Reading the interface of a minibinder against a tetratricopeptide repeat protein

The starting design was a helical minibinder of 82 residues that lay against a tetratricopeptide repeat-containing protein from Hyphomicrobiales, mainly through its first two helices. All structures described here were computed rather than measured, as was every verdict on whether a swap strengthened, weakened or preserved binding.

Target sequence: MEGLEGDAPERGAQLVDKAVSLNPAFPMWSARIFTYAYFMAGRYEDALRMLDRLAPENYGRKHWVMRSGALAALGRTEEANVSVTDALRRFPNLTVEGFVNIPGFNEAERQRLIETMRLAAFPDCAKAEELAKIKKCASP

Starting binder: SPKDLTKEDAATLKSLVQQLLQAESELARGIREADEKAAEKAAARVNQLSPQIQQLMKRSPAVARFVKGNGNDPEVIFRRLQ

At one end of the interface, binder L20, S50, I53 and P74 gathered around target W29, with binder N72 against neighbouring target M28. In the middle, binder L27 and A28 covered target I33, and binder I31 met target G12, V16 and F34. Salt bridges joined binder E24 to target R32, binder R32 to target E109, and binder E36 and E40 to target K18. This design was the first incumbent, meaning the best so far, on which each new design was built and against which it was compared.

When it came to L20I, A28Q and K68Y together, predicted binding got worse. Binder I20 still touched target W29, binder Q28 still touched target I33, and position 68 had no lasting contact before or after. The binder shifted, however, and its S50 lost a hydrogen bond to target W29. Reshaping the packed side chains may have disturbed the fit, but no single swap could be blamed.

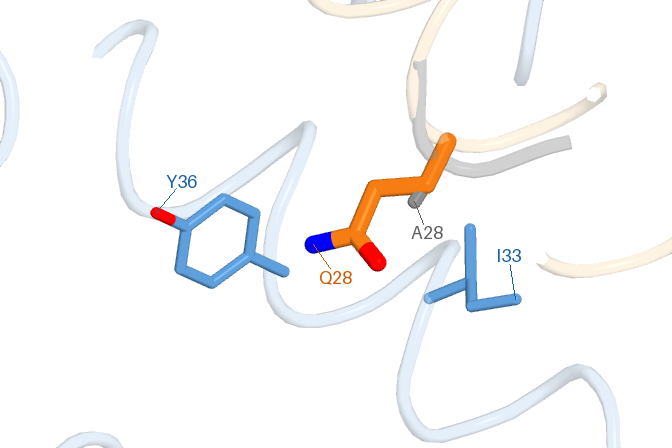
Binder A28Q near target I33 and Y36, with the old side chain in gray, the new one in orange and target residues in blue. Here and below, any dashes link polar atoms that lie close in one sampled model; the text counts only contacts that most of the models share.

In terms of modelled binding, I31T made the binder far inferior to the incumbent. Isoleucine had rested against target G12, V16 and F34, whereas the threonine design could not be placed reliably. Threonine is also branched, but it is smaller and carries a hydroxyl, which probably suited this nonpolar patch poorly.

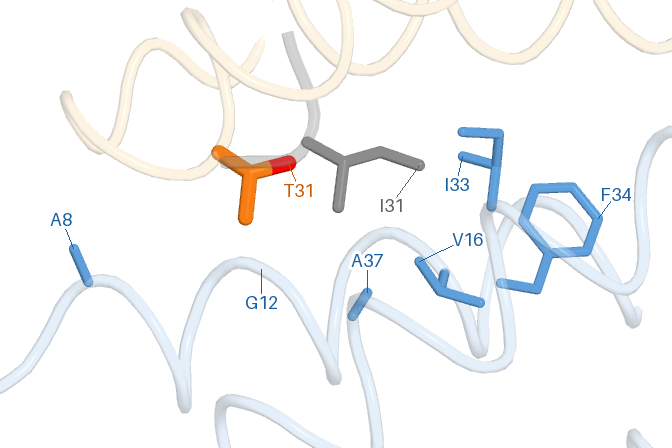
Binder I31T among target residues including G12, V16 and F34.

The E36Y design looked, by prediction, like a worse binder than the incumbent. The glutamate had lain against target L15 while pairing with target K18. Tyrosine instead touched target A8, with the binder in a different pose. Losing the charge pair may have removed a tether that oriented the second helix.

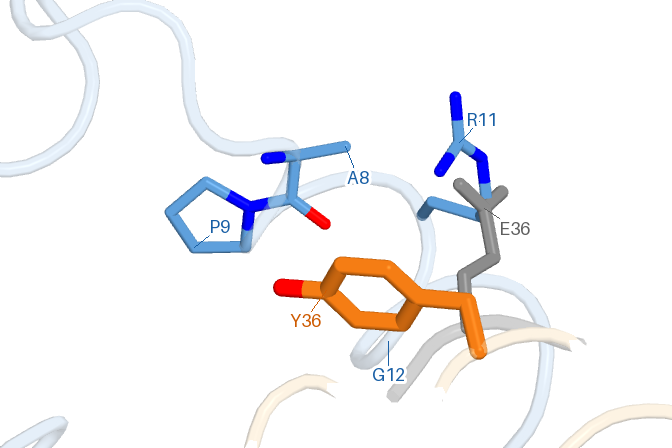
Binder E36Y near target A8, P9, R11 and G12, with the old binder laid onto the new pose.

With L20Y installed, the design was expected to prove an inferior binder. Tyrosine kept the leucine's contact with target W29 and added a hydrogen bond to its backbone. Yet the pose moved, and although new contacts formed, binder I31 left target F34 and binder S50 lost its hydrogen bond to target W29. A local gain apparently came at a cost to the wider fit.

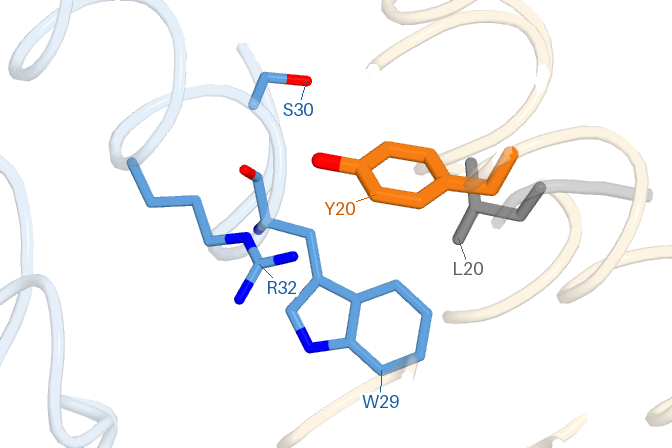
Binder L20Y beside target W29, S30 and R32.

As for R32M in the binder, predicted binding got much worse. The arginine had formed a salt bridge with target E109 and a hydrogen bond to the backbone of target G104. With methionine, no dependable complex emerged. Methionine is long and flexible but supplies neither the charge nor the hydrogen bond donors, which suggested that arginine's polar tip mattered.

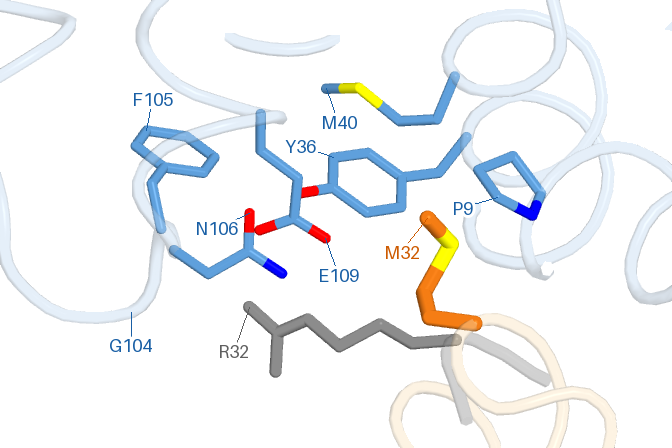
Binder R32M with nearby target residues including G104, N106 and E109.

Together, E24D, E36I and V46R left the binder far below the incumbent in computed binding, and its position became uncertain. The swaps shortened the acid that had reached target R32, removed the acid at position 36 that had paired with target K18, and put a large cation where valine had only grazed target P27, W29 and S30. Any of these could have contributed.

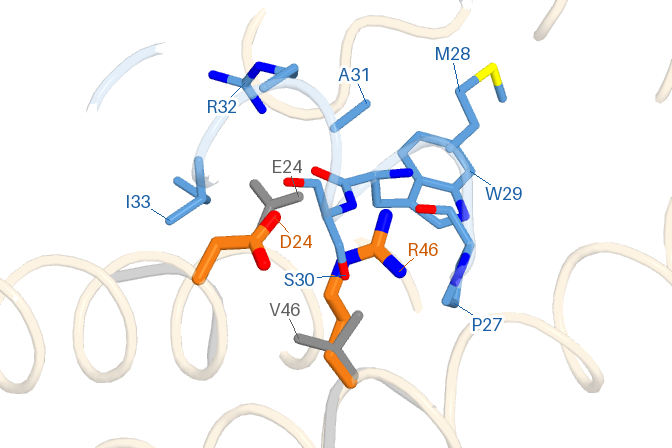
Binder V46R and E24D near target P27, W29 and R32, with the variant laid onto the earlier design's pose.

The design carrying R32Y, E36M and S50T looked like a much worse binder in the prediction. The original side chains had made polar contacts with target G104 and E109, K18, and W29 respectively, and the new design found no convincing placement. Removing charged partners was a plausible cause, though the effect of threonine's extra methyl group could not be separated out.

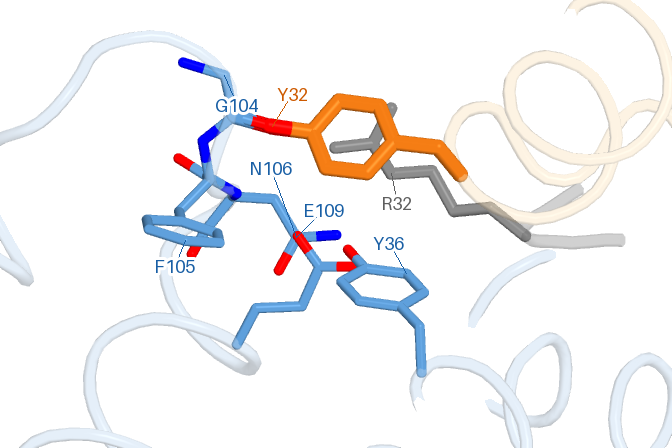
Binder R32Y near target Y36, G104 and E109.

With R32N in place, the binder was predicted to be weaker than the incumbent. It could still be positioned, but the asparagine made no persistent contact where arginine had reached target G104 and E109. Polarity alone therefore seemed insufficient, since a short, neutral amide lacks both the reach and the charge of arginine.

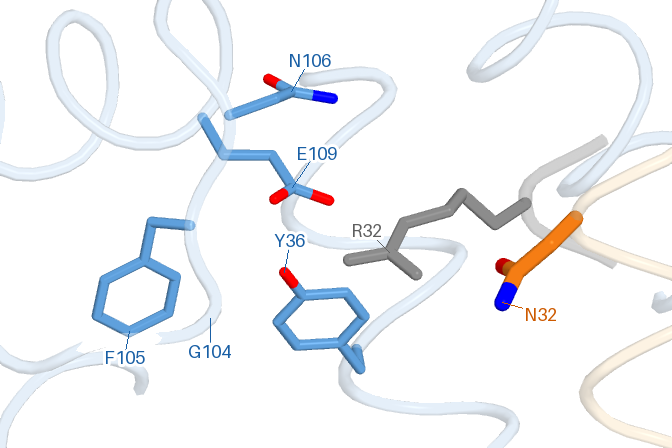
Binder R32N alongside target G104, N106 and E109.

When it came to L20M, L27T and R32F, modelled binding fell sharply, and no trustworthy pose remained. The leucines had covered target W29 and I33, and the arginine had paired with target E109. The result agreed with the other replacements of binder R32, but a smaller, more polar residue against target I33 might also have hurt. The starting design remained the incumbent.

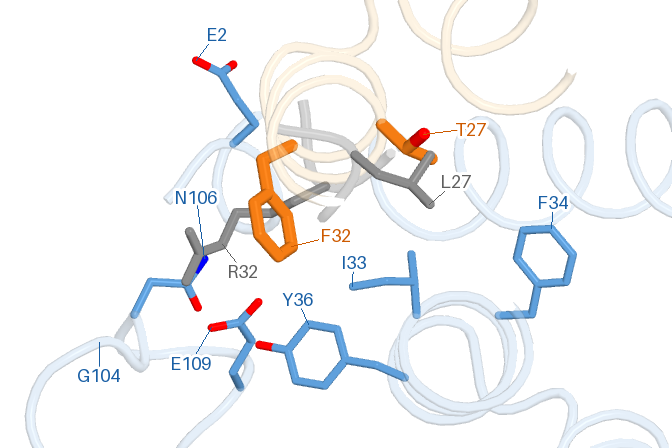
Binder R32F and L27T with target residues including I33, F34, G104 and E109.

In terms of predicted binding, N72Y made the binder far superior to the incumbent. In this loop, asparagine had touched target M28 and hydrogen bonded to target N58. Tyrosine gave up that bond and spread across target M28, W29 and L54, a nonpolar surface that an aromatic ring probably covered better than a small amide. Binder E24 and V67 also settled against target W29, while binder S50 lost its hydrogen bond there. N72Y was carried forward in the new incumbent.

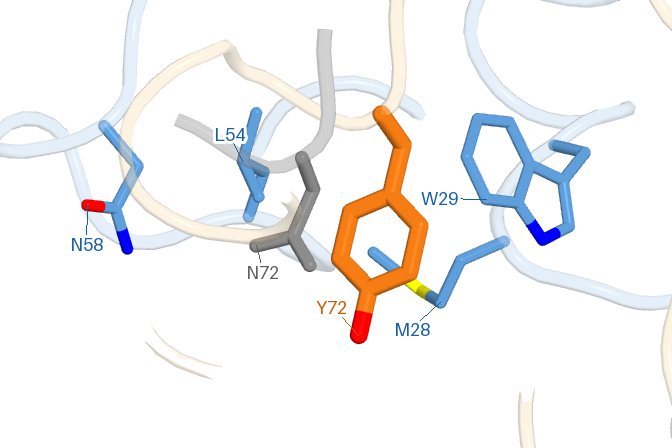
Binder N72Y with target M28, W29, L54 and N58.

The E36L design looked like a worse binder than this new incumbent when modelled. Leucine preserved the contact with target L15 but could not form the salt bridge to target K18. This was a cleaner comparison than E36Y, because the packing survived, and it pointed to the negative charge as the useful feature.

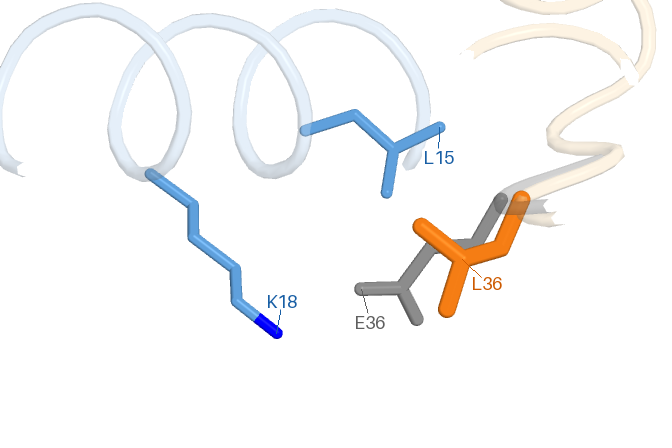
Binder E36L beside target L15 and K18.

With S50D installed, the design was expected to be a roughly equivalent binder. In the incumbent, the serine touched target P27. Aspartate kept that contact and also leaned on target W29 and hydrogen bonded to it. The cost of taking a carboxylate partly out of water may have cancelled the gain, and the swap was not kept.

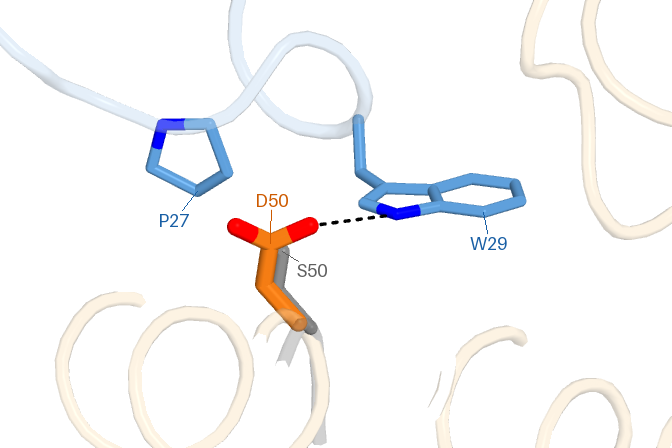
Binder S50D next to target P27 and W29.

For D73N, predicted binding stayed about where it was. Aspartate had lain against target R32 and paired with target K62, whereas asparagine only brushed target R32. Binder G71, Y72 and E75 lost their respective contacts with target N58, L54 and K62, while binder E24, V46 and N47 gained contacts with target S30, F26 and N23. These changes may have balanced, and the incumbent stood.

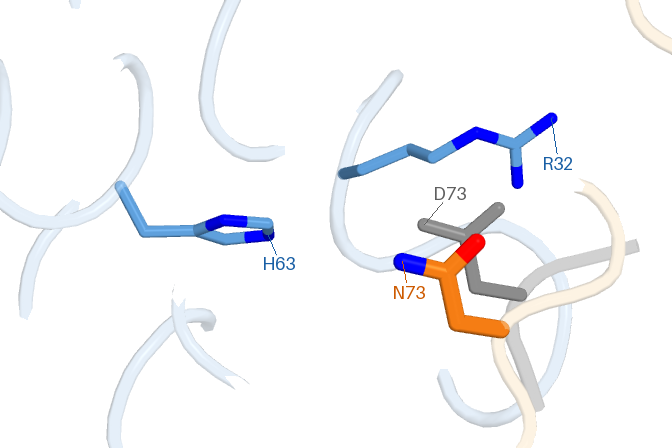
Binder D73N near target R32 and H63, with the old binder laid onto the new pose.

In computed binding, V67L made the design far inferior to the incumbent. Both side chains touched target W29, but with leucine the following loop lost the links from binder G71 to target N58, binder Y72 to target L54, and binder D73 to target K62. The extra bulk may have nudged the loop. However, D73N had lost the same links without a clear penalty, so the contacts did not explain the size of this drop.

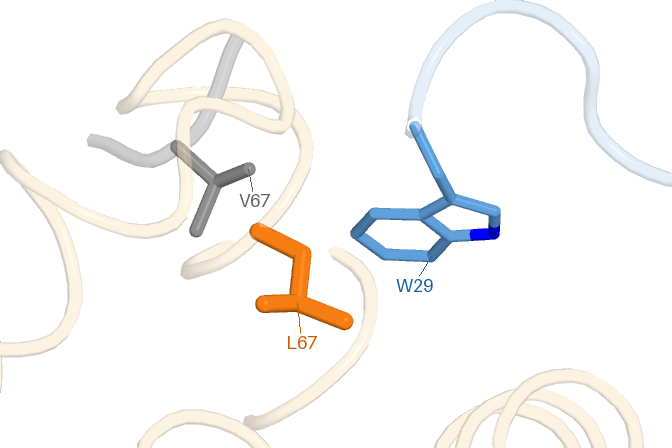
Binder V67L beside target W29.

The design combining E24A, G71Q and P74M looked, by prediction, like a much worse binder. Alanine gave up the salt bridge to target R32. Glutamine bonded to the backbone of target A55, replacing the glycine's backbone hydrogen bond with target N58, and methionine stayed on target W29 as proline had. Binder L27 and I31 also lost touch with target I33 and F34. The central packing seemed to have loosened, though the responsible swap was not isolated.

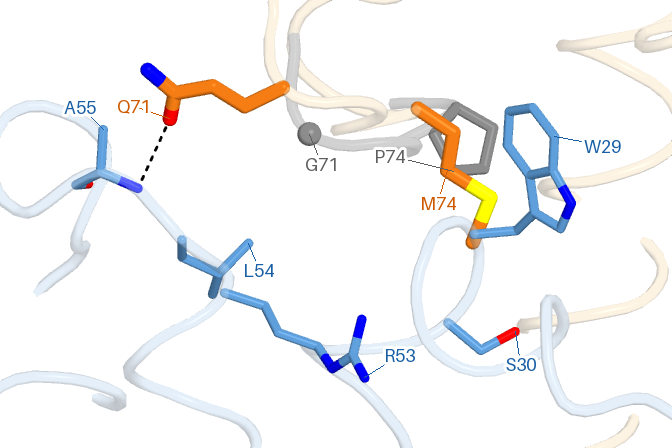
Binder G71Q and P74M near target W29, L54 and A55, with the old binder laid onto the new pose.

With E33K, P74S and V76E installed, the design was predicted to prove a superior binder. Binder E33 had made no lasting contact, whereas lysine touched target G6 and formed a salt bridge with target D7. Next door, binder R32 gained contact with target D7 and a backbone hydrogen bond with target A8. Serine kept the proline's contact with target W29, and position 76 still had no steady partner. Charge reversal near an acidic target loop was an attractive explanation, but it was not tested alone. All three swaps were carried forward.

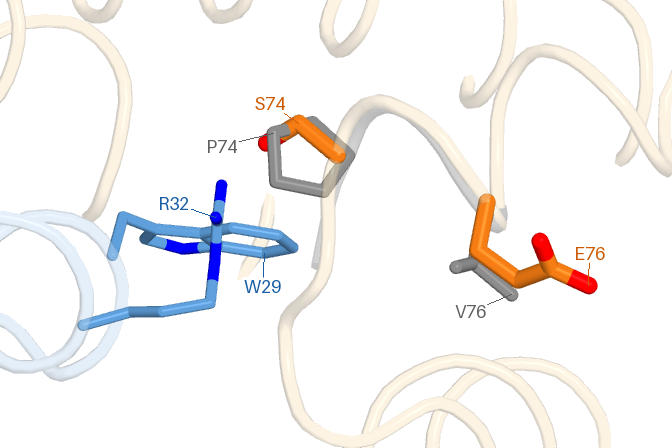
Binder P74S and V76E with target W29 and R32.

The best design overall thus carried E33K, N72Y, P74S and V76E. It had a confidently modelled interface and was predicted to bind far better than the start.

Final binder: SPKDLTKEDAATLKSLVQQLLQAESELARGIRKADEKAAEKAAARVNQLSPQIQQLMKRSPAVARFVKGNGYDSEEIFRRLQ

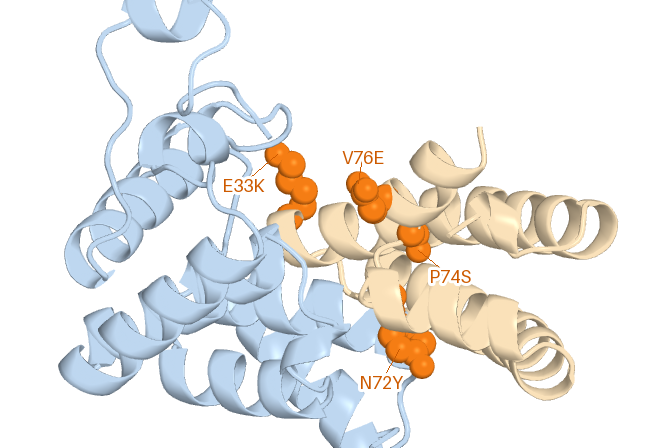
The whole final complex, with the target in pale blue, the binder in pale orange and side chains that differ from the start as orange spheres.

Taken together, the predictions favored a binder that closely covered the target's nonpolar surfaces. The clearest gain came from an aromatic residue, binder Y72, lying across target M28, W29 and L54. Binder L20, I53, V67, S74 and I77 also surrounded target W29, and extra bulk was unwelcome where it was tried alone, at positions 20 and 67. Binder L27 covered target I33, while position 31 did much better with hydrophobic isoleucine than with threonine against target G12, V16 and F34.

Around this packing, the predictions favored complementary charges with enough reach: arginine at binder position 32 for target E109 and the G104 backbone, and glutamate at position 36 for target K18. Binder K33 opposite target D7 and binder E24 opposite target R32 fitted the same picture, though only combined swaps supported them. Binder positions 50 and 73 tolerated the polar swaps tried singly. The things to avoid were neutral residues at binder positions 32 and 36, a smaller polar residue at 31, and the assumption that an added hydrogen bond must improve predicted binding.